The target was a DUF7793 domain-containing protein from a Flavobacteriales bacterium.

Target sequence: MLSPLTNAMNEQLETDAAILRKAPDGALEVRFKPNVTLDKEKIAQILDARESLCGSGRYPVLVVLPKDFDFEVDAISHDHYQDRGLEQCTYAVAWDAGSELGERLVEMFYTYFPQRFPVRVFRSEEDARGWLQEGPE

Starting nanobody, numbered sequentially along its chain: QVQLVESGGGLVQAGGSLRLSCAASGFTFDDYDMAWFRRAPGKEREFVAAILGDFGLVFYTDSVKGRFTISRDHAKNTVSLQMNSLRPEDTAVYYCATHEVSKRPLYWGQGTRVTVSA

Predicted starting complex, target first:
Amino acid sequence: MLSPLTNAMNEQLETDAAILRKAPDGALEVRFKPNVTLDKEKIAQILDARESLCGSGRYPVLVVLPKDFDFEVDAISHDHYQDRGLEQCTYAVAWDAGSELGERLVEMFYTYFPQRFPVRVFRSEEDARGWLQEGPE
Amino acid sequence: QVQLVESGGGLVQAGGSLRLSCAASGFTFDDYDMAWFRRAPGKEREFVAAILGDFGLVFYTDSVKGRFTISRDHAKNTVSLQMNSLRPEDTAVYYCATHEVSKRPLYWGQGTRVTVSA
């Protein structure tokens, strides 16, 4: 008799560019795959997966970019959050930007398209995760 | 104090060209990213082009790619937008914007008007 109690797959989704999961510390993690090229379509897939994993809950979100990635201009020229209502399931977003270029692009995006949740960008996963755990202002 | 002053706007026929300039003061370009936005009558401000301060990487919104060129001149502390093959839908007030690398405050110029007649 089998009792399938494995929760890992129920708490994880994979998209073309990233793996999303609910982490033991309570964060919703978005971990980008190495050497991805970011574009509007891949970002939309990630946000769809974020919505699915949130369900009726509300989470701090940790986003980890790889040290190396490429991007199309449509990754930063559009408000990808428009009309999604993600603020209803998001307390805050912290980024490990992975690189100086990643930090620049993420900061530019949120500067151009401000969101209704706190966002901070870091150069290390430890700092990003620490900020989420201490309670963003 | 970061200050941005746009110039070079005007009235031009479709197919024509204009060069916008943004005179910047209060910072060095390597520490700041520079961008152009525009607002057409009755619409929200939209992104046009940007240049990263320390990388020199440039990118453009799709509707202007191949027609507009962003550039900077470190000696003059200016960023420019060369606009070729202008269309009536390019009619807008164009704003220069900047922010310090890895920081959030976005500083805006007052804008320069571009009108493209059919």

Every structure and binding effect described here was predicted by computer, and none was measured in a laboratory.

## D54K

The first mutant, D54K in the nanobody's CDR2, underperformed the starting design in silico. The aspartate had formed a salt bridge with target R104, despite lying near the negative charge of target E100. With lysine, the complex could not be modelled reliably. The reversed charge might have suited E100, but attraction to R104 apparently mattered more.

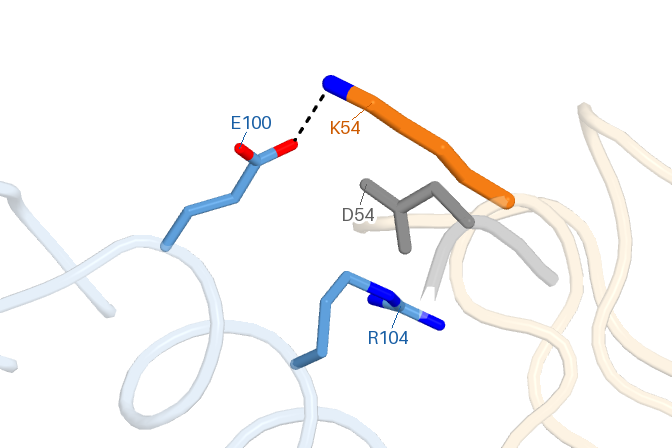
D54K is shown with the old side chain in gray, the new one in orange, and target E100 and R104 in blue. In every panel, a dashed line is a polar contact in that particular model; the text follows the consensus of the predictions, so the two can differ.

## V101Y and K103Y

Two CDR3 mutations, V101Y and K103Y, together gave a predicted loss. Binder V101 had rested against target R104, while binder K103 only grazed target E107. The mutant had no dependable binding orientation. The rings may have crowded the target helix, though neither could be blamed individually.

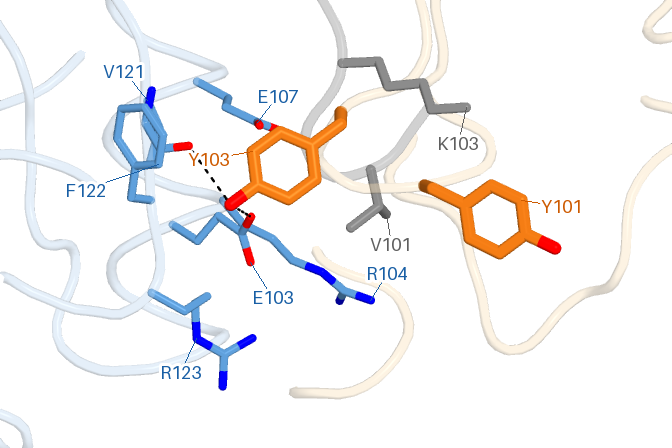
V101Y and K103Y are shown near target E103, R104, E107 and V121 to R123.

## R104T

Predicted binding was weaker with R104T in CDR3. This arginine, the nanobody's own R104, had paired with target E107, leaned on T111 and hydrogen-bonded to the backbone of V119. Threonine, short and uncharged, probably could not replace it, and the mutant's placement was uncertain. The starting design remained the current lead.

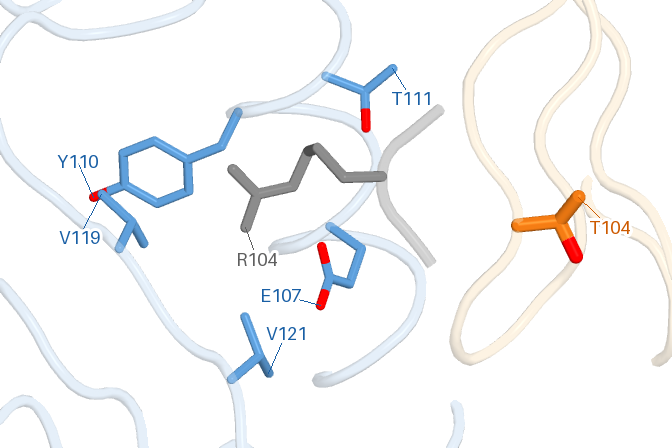
R104T is overlaid on the earlier pose, beside target E107, Y110, T111 and V119.

## S102L

S102L, also in CDR3, brought a predicted gain and became the current lead. Serine had scarcely reached target E107, whereas leucine lay against target E103, R104 and E107. Charged side chains have hydrocarbon stems, which plausibly gave leucine a surface to cover.

Elsewhere, binder F47 and A50 picked up target F113 and Y112, respectively, and binder D62 formed a salt bridge with target K40. Target E100 lost both its contact with binder F55 and its unfavorable proximity to binder D54.

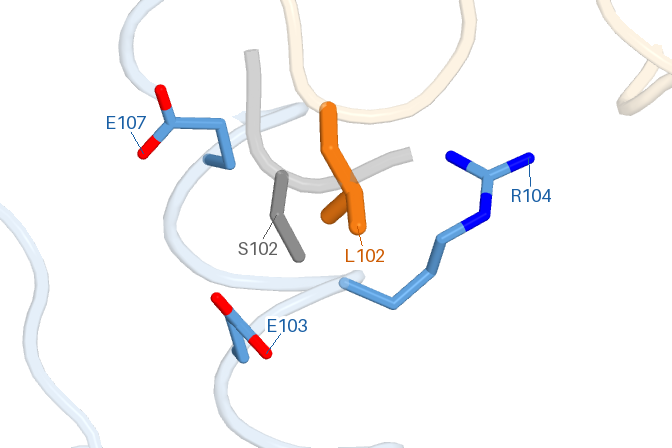
S102L is shown with target E103, R104 and E107.

## V101S

Next door, V101S caused a large predicted loss against the new lead. Valine had contacted target R104, and with serine no convincing complex emerged. A small polar group presumably could not cover the arginine's stem as the branched hydrocarbon had.

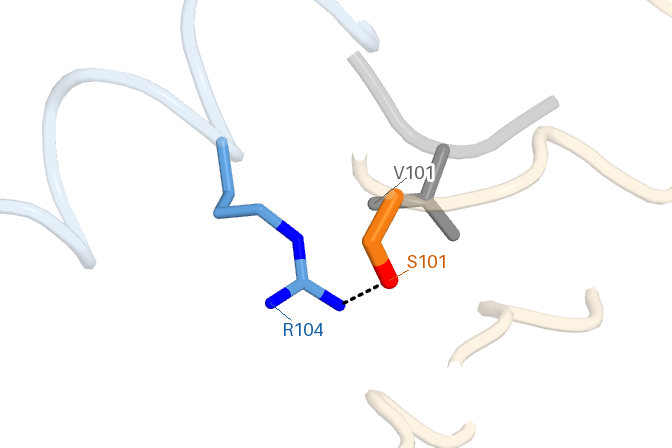
V101S appears beside target R104.

## V101W

V101W underperformed by a wide margin in silico. With tryptophan replacing the valine against target R104, the nanobody again could not be placed reliably. Taken with the serine result, this suggested a site that needed a side chain both nonpolar and compact.

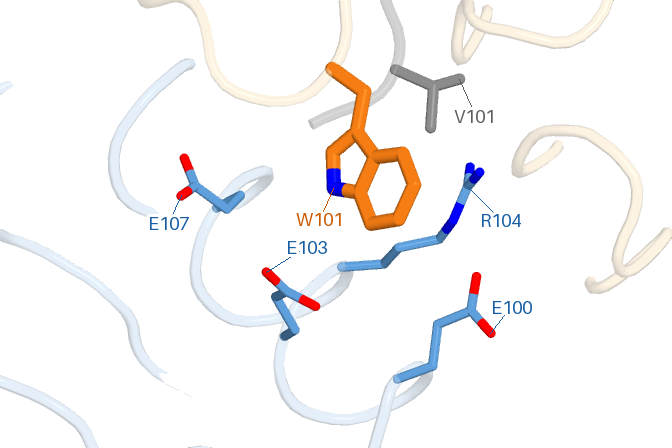
V101W is drawn among target E100, E103, R104 and E107.

## A35V

In CDR1, A35V weakened predicted binding. Valine touched target Y112, as alanine had, but binder F47 and A50 lost that ring, and F47 also lost target F113. Binder D62 moved near the like charge of target D74. New contacts from binder F55 to target E100 and binder F59 to target L105 evidently did not compensate. The extra bulk may have disturbed the fit around Y112.

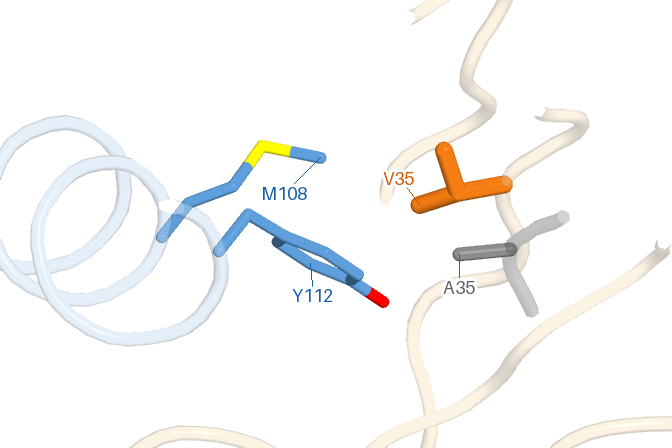
A35V is shown with target M108 and Y112.

## D54S and L102G

Combining D54S with L102G made predicted binding far weaker. The pair removed both the CDR2 charge that bridged to target R104 and the CDR3 leucine that covered target E103, R104 and E107. No trustworthy arrangement remained, and the cost could not be divided between the mutations.

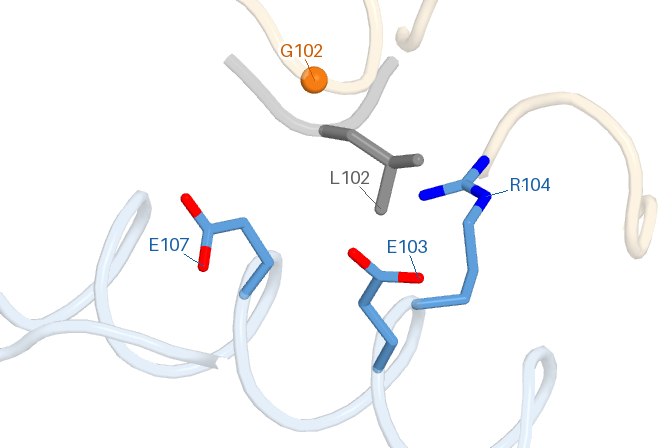
L102G is superimposed on the earlier pose, with target E103, R104 and E107.

## D54F

D54F alone produced a large predicted loss. Aspartate had both nestled against target R104 and paired with its charge, while the phenylalanine mutant found no well-defined position. An aromatic ring can stack on arginine, but here it seemed a poor substitute for a negative charge.

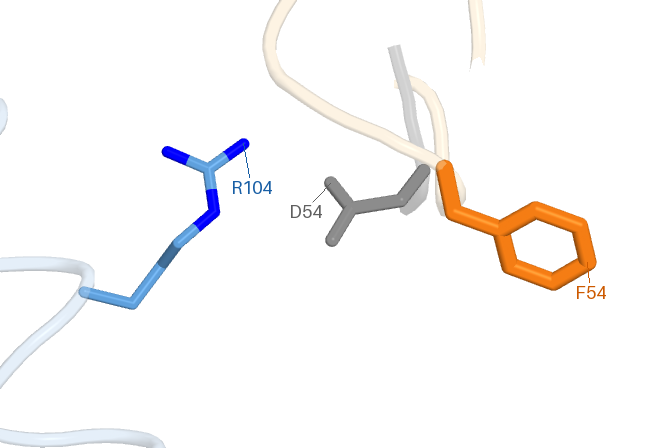
D54F is laid onto the earlier pose beside target R104.

## G53S

The CDR2 mutant G53S outperformed the current lead in silico and replaced it. Glycine and serine alike only brushed target R104, and binder D62 lost its hydrogen bond and packing with target H78. The contacts did not explain the gain, though serine may have made the loop less flexible.

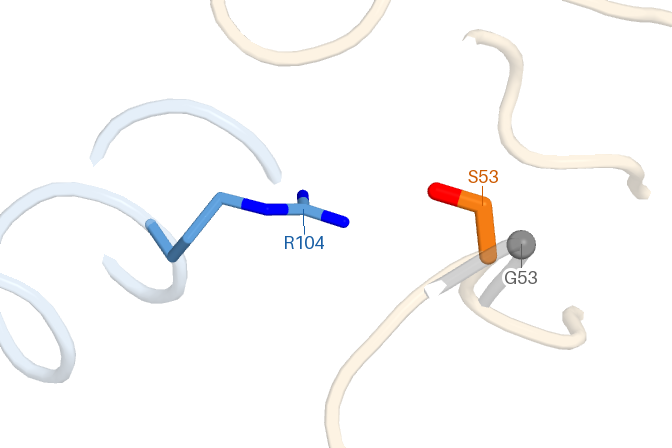
G53S is shown near target R104.

## M34F

Predicted binding was stronger with M34F in CDR1, and this mutation was also kept. Neither side chain made more than a glancing contact with target Y112. Binder F47, A50 and F55 lost target F113, Y112 and L101, respectively. The interface thus offered no explanation, although better packing inside the nanobody was a possibility.

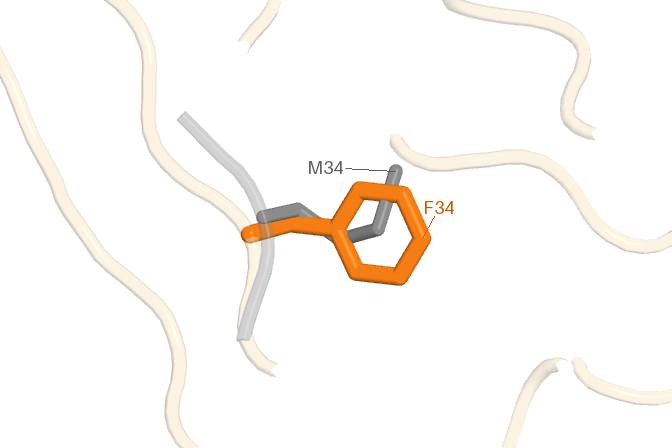
M34F is shown with no target residue close enough to draw.

## D54S and R104N

The double mutant D54S and R104N greatly underperformed in silico. Binder D54 had formed a salt bridge with target R104, while binder R104 had paired with target E107 and touched T111. With neutral replacements, the binding geometry was unresolved. Polarity alone probably could not stand in for complementary charges, though the mutations' separate effects were unknown.

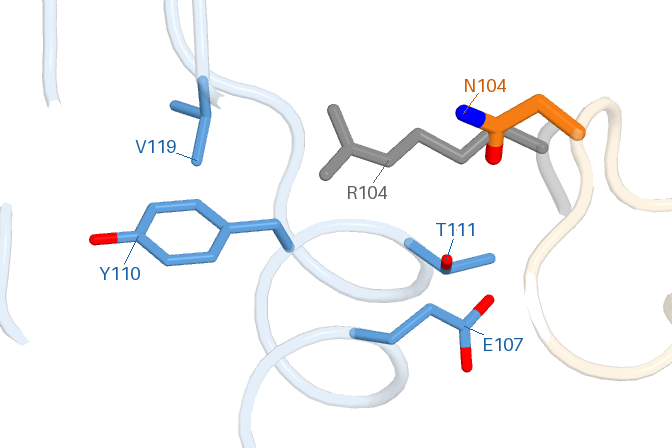
R104N is drawn with target E107, Y110, T111 and V119.

## D33E and F59L

D33E in CDR1 and F59L in CDR2 delivered a predicted gain, and both entered the current lead. The longer glutamate preserved the salt bridge with target R104. Leucine kept phenylalanine's contacts with target F71 and I76 but gave up V73 and M108, while binder F55 regained target L101. Better reach or an easier hydrophobic fit could have helped, but neither mutation was tested alone.

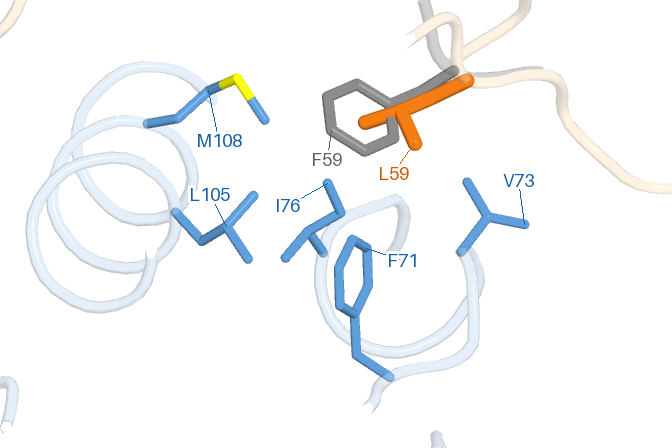
F59L is shown among target F71, V73, I76, L105 and M108.

## D54K and L102Y

A large predicted loss followed from D54K with L102Y. Lysine forfeited the salt bridge to target R104 and hardly reached E100. Tyrosine hydrogen-bonded to target E100 but abandoned leucine's packing along E103, R104 and E107. Binder L59 gained target V73, and binder R104 bonded to the backbone of target V119, yet these additions apparently counted for less than what was lost.

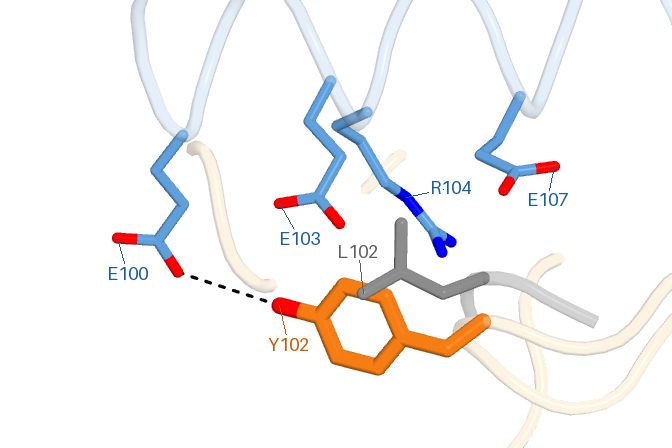
L102Y appears with target E100, E103, R104 and E107.

## H99L and R104N

Predicted binding was much weaker when CDR3 carried H99L and R104N. Binder position 99 switched from target T111 to M108, and asparagine held no consistent contact where arginine had engaged target E107 and T111. Binder L102 also lost target R104, and binder L106 lost target Y112, suggesting that the pair had loosened the loop's grip more widely.

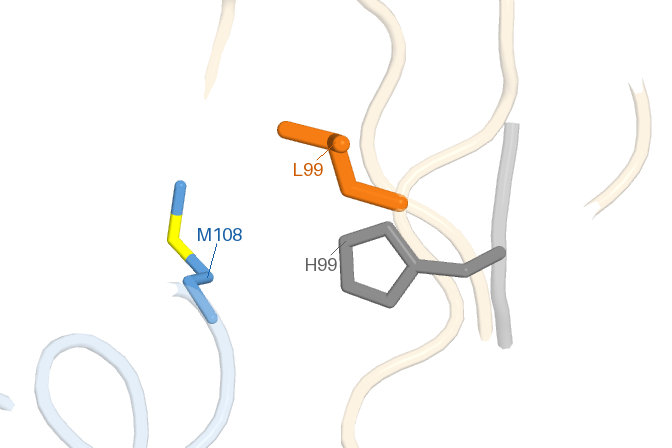
H99L is shown beside target M108, with the old binder laid onto the new pose.

## L52W

In CDR2, L52W underperformed heavily in silico. Tryptophan retained leucine's contacts with target R104 and M108 and added L105. Binder H99 gained target Y112, but binder V101 lost target R104. The large ring may have reached more surface at the price of disrupting the fit around that arginine.

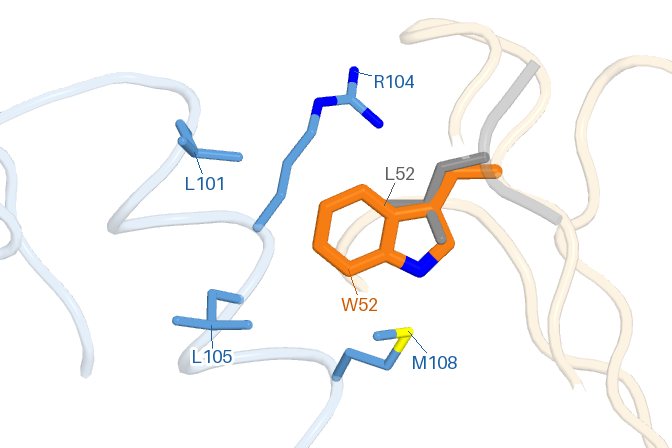
L52W is drawn with target L101, R104, L105 and M108.

## The design and its target

The best design overall carried D33E, M34F, G53S, F59L and S102L. Its predicted binding was far stronger than that of the start, and its interface was modelled with confidence.

Final sequence: QVQLVESGGGLVQAGGSLRLSCAASGFTFDDYEFAWFRRAPGKEREFVAAILSDFGLVLYTDSVKGRFTISRDHAKNTVSLQMNSLRPEDTAVYYCATHEVLKRPLYWGQGTRVTVSA

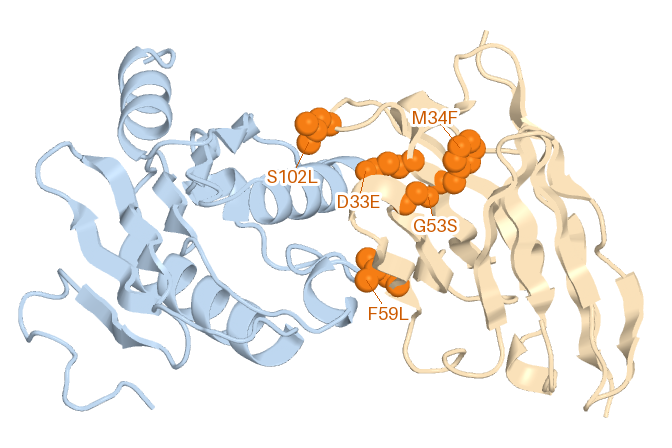
The whole final complex shows the target in pale blue, the binder in pale orange, and side chains that differ from the start as orange spheres.

Above all, the predictions favored a binder that surrounded target R104, with acidic side chains at binder positions 33 and 54 and nonpolar ones at 52, 55, 101 and 102. They also favored arginine at binder position 104, opposite target E107. In the rest of the modelled interface, binder A35, F37, F47 and L106 gathered around target Y112, and binder H99 and L106 met target T111. Binder L59 covered target F71 and I76, and binder E44 hydrogen-bonded to target Q82. Phenylalanine at binder position 34 and serine at 53 were preferred despite making little contact.

The predictions argued against removing the binder's charges at 54 and 104, placing a small polar residue at 101, or adding bulk at 35, 52 or 101. What they favored on this target was complementary charge, flanked by hydrophobic side chains sized to fit.